Q: The target is a Wilms tumor protein 1-interacting-like protein from Protostomia, possibly just one domain: MNNKIYCVQDYHRIFAPKCAACGGAITPLEGTDETVRVVSMDKDYHVDCYTCEDCGLQLTDEPSQRCYPLDNHLLCQTCHLKRIGVI

The starting minibinder is: PPPSYFNGPIVISRRRLISVEPNEDNPDELIFIFEDILEVSGDVTEEQVREIYERIAKREPGFETVLESIEFDEENGIWIIRFKSILIRKKQ

Predicted structure:
Amino acid sequence: MNNKIYCVQDYHRIFAPKCAACGGAITPLEGTDETVRVVSMDKDYHVDCYTCEDCGLQLTDEPSQRCYPLDNHLLCQTCHLKRIGVI
Amino acid sequence: PPPSYFNGPIVISRRRLISVEPNEDNPDELIFIFEDILEVSGDVTEEQVREIYERIAKREPGFETVLESIEFDEENGIWIIRFKSILIRKKQ
């Protein structure tokens, strides 16, 4: 029983995905047994870390909040267009 | 290449540990079984969804996955991919 608990803890320590934004492990949400992550560009992110790097907008699948990456940077559409000089 | 390619579907991965059991054939090993759900939003085909599943499943070396279902949730406009993931590791 105790060894089973330690093996689960070792699993999370060794095998948890790492957030590409903050570098921290993506582990089950407090009070749950479920690990939730955003998968984008072959990288893993905490949901709350999946934000525009220039303005901080939460990136989602809503049309006004979609991710428009540039050189592996997470950007919303407005900030993407600003960086490439369109606006 | 247009930004619309990366403006494709967001993928949310949900994973829950179901069981940890000793491997009967090798008692120094534990078998971890996970329930996995991928939620894929957007206007994508089932073929594209299968490609997303394959890319995600292959990113975790040592895991074997077993696809259980791919269904489109018309009410929420998302694809739901259910699979199991299996990991065998020596006891620590």

Where do they meet?

A: The binder's first strand pairs with the target's strand at T35, R37 and V39. Other binder side chains cover the target's helical Y11 and F15, and a binder loop reaches target M41 and P69. All structures and effects of swaps here are computed, not measured.

Q: Would binder swaps N7->Y and I10->Y be expected to raise or lower binding?

A: Raise it, most likely. Y7 rests against target R66 and Y68, which asparagine only grazed. Y10 keeps isoleucine's partners, target V38, Y50, T60 and D61, and binder G8 gains a backbone hydrogen bond to target C67. The rings may cover more surface, though neither earns separate credit. This becomes the template, the best design so far and the base for further swaps.

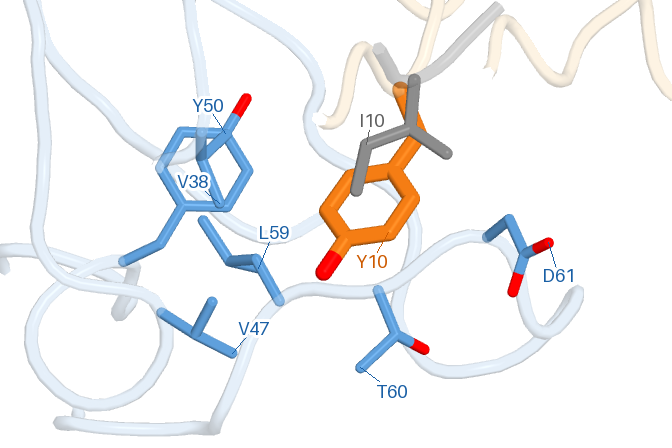
I10->Y among target V38, Y50, T60 and D61, with the old side chain gray, the new orange and target residues blue. Throughout, dashed lines are the polar contacts of just the one model drawn; only those that persist from model to model count as bonds in the text.

Q: Is the F6->Y, L87->I variant a weaker or stronger partner?

A: Neither, by prediction. Both rings at position 6 only skim target Y68, and I87 meets target F15 as leucine did. The template stays.

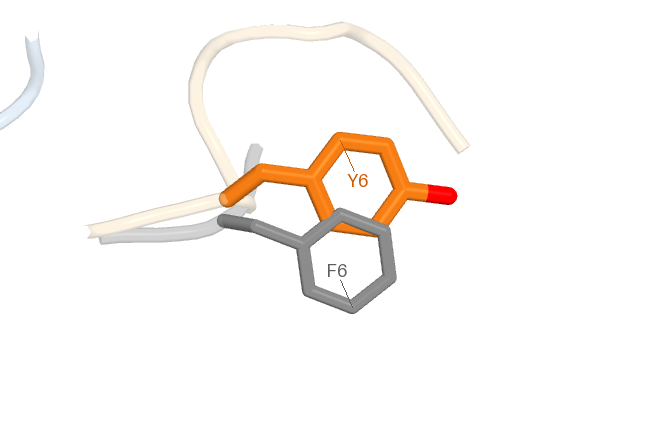
F6->Y, with no target residue near enough to draw.

Q: Is predicted binding worse or better with Y10->K and L17->Y?

A: Far worse, and both are dropped. No reliable pose emerges, so contacts cannot explain it. Lysine may suit the partly nonpolar site around target V38 and Y50 poorly, or tyrosine may not fit where L17 grazed target D33.

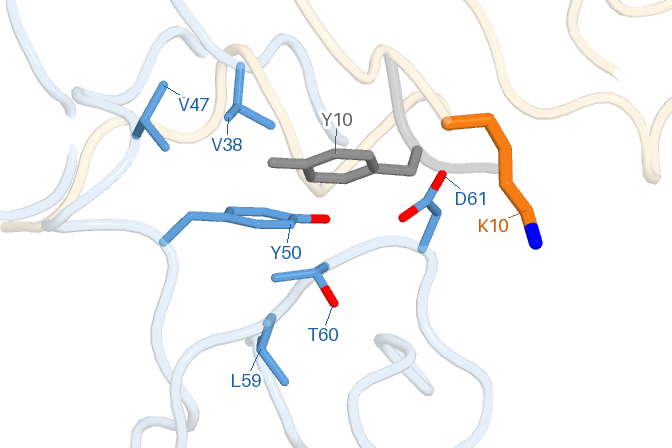
Y10->K laid onto the template's pose, near target V38, Y50, T60 and D61.

Q: Might the R15->K, L17->M variant be expected to bind more poorly?

A: No; binding should be similar. K15 keeps the backbone hydrogen bond to target T35, which needs no particular side chain. M17 reaches target V8 and Y11, without evident benefit. Neither is kept.

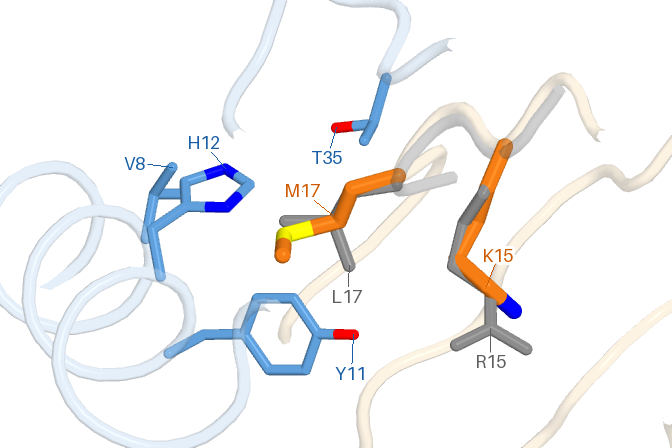
R15->K and L17->M beside target V8, Y11, H12 and T35.

Q: Would F6->I with R59->N raise or lower predicted binding?

A: Neither, so the template stands. I6 lies more closely against target Y68. N59 hydrogen-bonds to target D42, giving up arginine's salt bridge to target D44 but also its proximity to the positive target R37. Those changes may cancel.

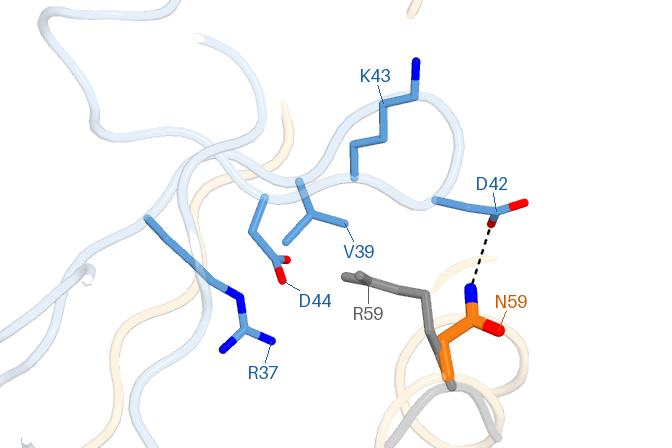
R59->N near target R37, D42 and D44.

Q: Does Y5->F with R89->H make a weaker or stronger partner?

A: Apparently neither, in the prediction. Y5 hardly reached target Y68, and F5 has no consistent contact. H89 lies against target F15 as arginine did, suggesting that a full positive charge is unnecessary there. Neither carries forward.

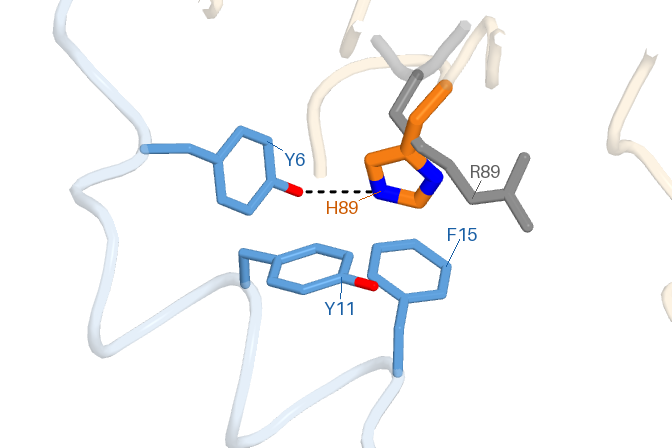
R89->H beside target Y6, Y11 and F15.

Q: Is modelled binding worse or better with Y7->A and L17->M?

A: Unchanged, as is the template. Even alanine touches target R66 and Y68, and M17 again reaches target V8 and Y11. The ring at position 7 looks dispensable, unless methionine masks its loss.

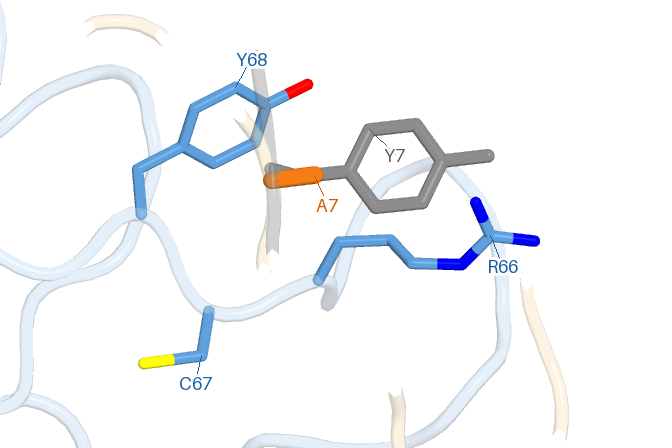
Y7->A beside target R66, C67 and Y68.

Q: Might Y10->G with R89->M be expected to weaken binding?

A: No; it should be similar, and the template stays. Glycine leaves target T60 and D61 and only brushes V38 and Y50. The pose shifts, and the binder's loop loses its hold on target R66, C67 and Y68. Meanwhile M89 extends beyond target F15 to D10 and Y11, perhaps compensating.

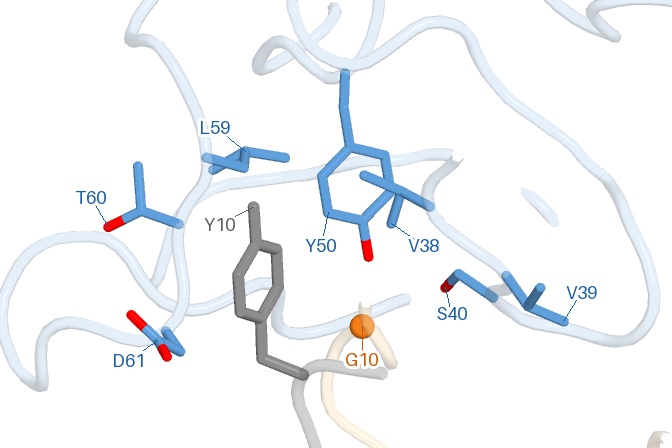
Y10->G near target V38, Y50, T60 and D61.

Q: Would F6->L and S41->D be expected to raise or lower binding?

A: Neither, most likely. L6 remains marginal at target Y68. D41 replaces serine's hydrogen bond to target D61 with a neighboring negative charge. That would normally be unfavorable, and the contacts leave its tolerance unexplained. Neither is adopted.

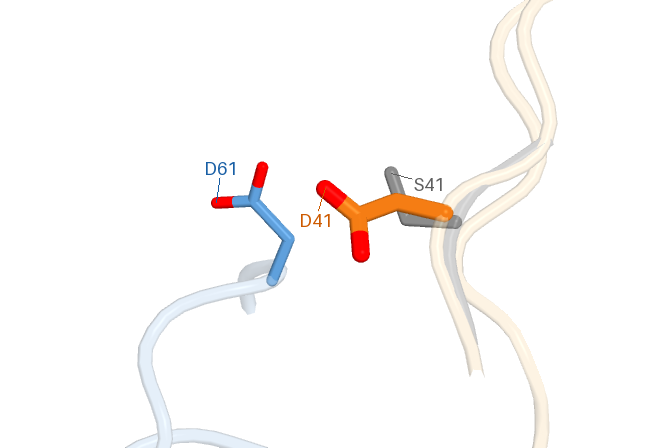
S41->D beside target D61.

Q: Is the Y10->G, S13->L variant a weaker or stronger partner?

A: Weaker, the prediction suggests, so it is discarded. Glycine again gives up tyrosine's packing, the pose shifts, and the bond from binder G8 to target C67 disappears. L13 keeps the backbone bond to target R37 and touches V39, but loses serine's side-chain hydrogen bond. The cause could be leucine, or glycine without M89 to compensate.

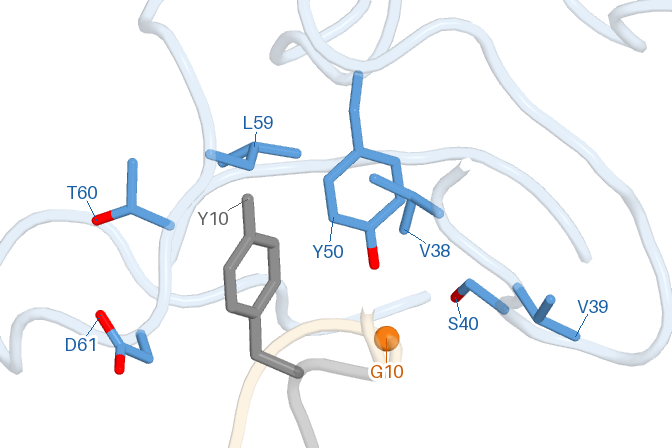
Y10->G near target V38, V39, S40 and Y50.

Q: Is predicted binding worse or better with Y10->L and S13->V?

A: Neither, so the template holds. L10 loses target V38 but still covers Y50, T60 and D61. V13 keeps the backbone bond to target R37 without serine's extra hydrogen bond. Neither the ring nor the serine hydroxyl seems essential.

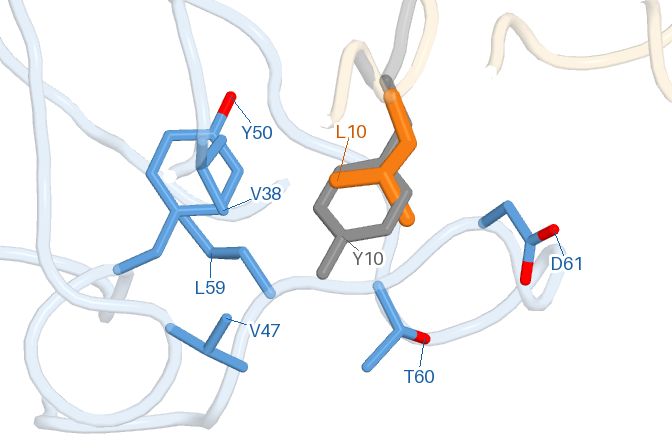
Y10->L among target V38, Y50, T60 and D61.

Q: Might the Y7->V, I12->F variant be expected to bind more poorly?

A: No; binding should be comparable. V7 retains target R66 and Y68. The larger F12 trades target V38 for V36 and V47, one nonpolar contact for others, while binder R14 loses its salt bridge to target E34. Neither swap is retained.

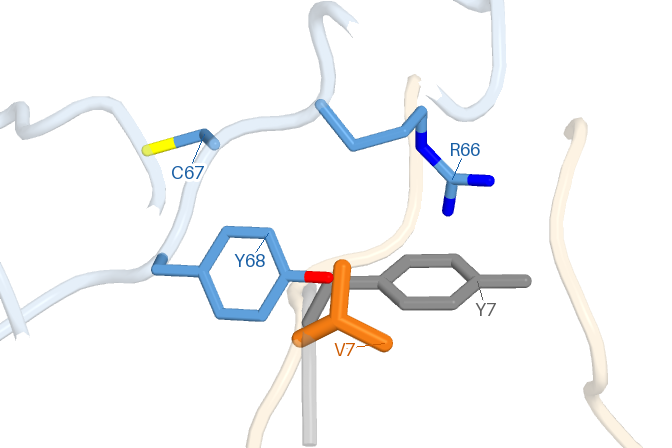
Y7->V beside target R66, C67 and Y68.

Q: Would G8->L and R89->M be expected to raise or lower binding?

A: Raise it, most likely. L8 keeps glycine's backbone bond to target C67 and adds a side chain against M41, C67 and P69. M89 spreads from target F15 onto D10 and Y11. Binder F63 also settles on those two rings, and binder R15 hydrogen-bonds to target Y11, although binder E60 loses a salt bridge to target R37. Extra nonpolar burial plausibly explains the gain, but neither swap is isolated. This is the new template.

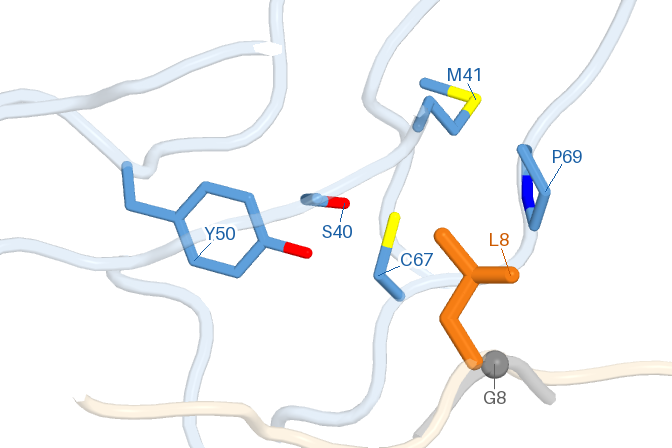
G8->L beside target M41, C67 and P69.

Q: Does S4->A with V11->I make a weaker or stronger partner?

A: Neither, as modelled. A4 loses serine's hydrogen bond to target H80, suggesting that bond adds little. I11 keeps valine's backbone bond and packing with target V39. The template stays.

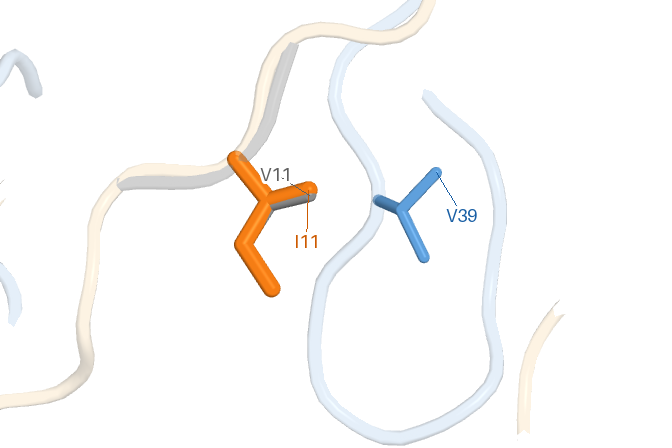
V11->I beside target V39.

Q: Is predicted binding worse or better with Y10->F and L17->E?

A: Far worse, with no dependable pose to interpret, and both are dropped. Phenylalanine removes only a hydroxyl, whereas glutamate puts a charge where leucine lay against the nonpolar target V8. Glutamate is the likelier cause, though this pair cannot show that.

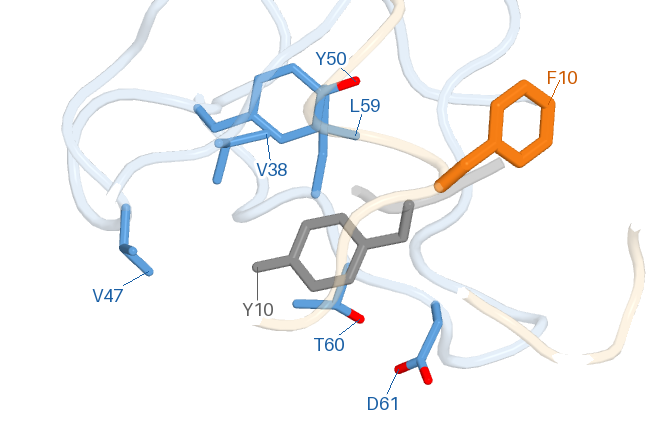
Y10->F laid onto the template's pose, near target V38, Y50, T60 and D61.

Q: Might S4->L with Y10->F be expected to weaken binding?

A: No; it should be similar, leaving the template in place. L4 loses serine's contact with target H80, while F10 keeps all of tyrosine's partners. The hydroxyl seems dispensable, which points to L17->E in the preceding variant.

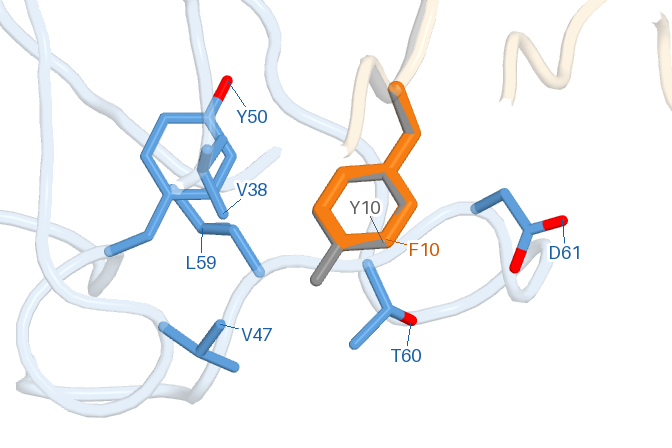
Y10->F among target V38, Y50, T60 and D61.

Q: Which design comes out best?

A: The one carrying N7->Y, G8->L, I10->Y and R89->M, predicted to bind far better than the start, with a confidently modelled interface: PPPSYFYLPYVISRRRLISVEPNEDNPDELIFIFEDILEVSGDVTEEQVREIYERIAKREPGFETVLESIEFDEENGIWIIRFKSILIMKKQ

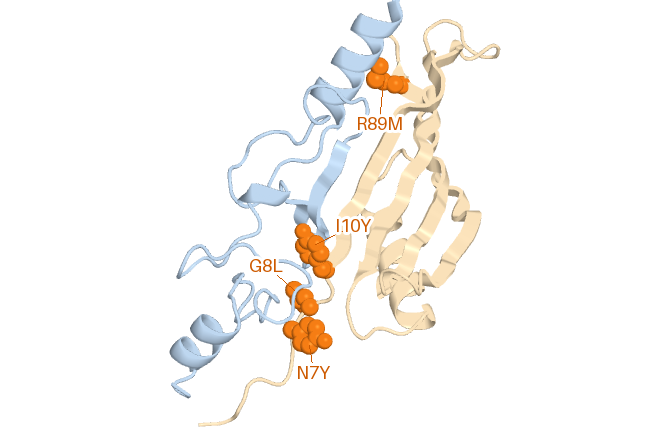
The final complex, target pale blue and binder pale orange, with changed side chains as orange spheres.

Q: What does this target want from a binder?

A: The predictions favor a paired strand with nonpolar packing on both flanks. Binder positions 11, 13 and 15 bond through their backbones to target V39, R37 and T35, and accept modest side-chain changes.

On one flank, they favor leucine at binder position 8 against target M41 and P69, and a sizable hydrophobic residue at 10 against target Y50 and T60: tyrosine, phenylalanine or leucine. On the other, binder F32, F34, F63, L87 and M89 cover the target's Y11 and F15 patch, with leucine or methionine at 17 near target V8. The support for L8 and M89 is joint, and binder positions 4 to 7 look permissive.

The clearest thing to avoid is glutamate at binder position 17. The predictions also disfavor K10 with Y17, and G10 with L13, though the responsible swap in each pair remains uncertain.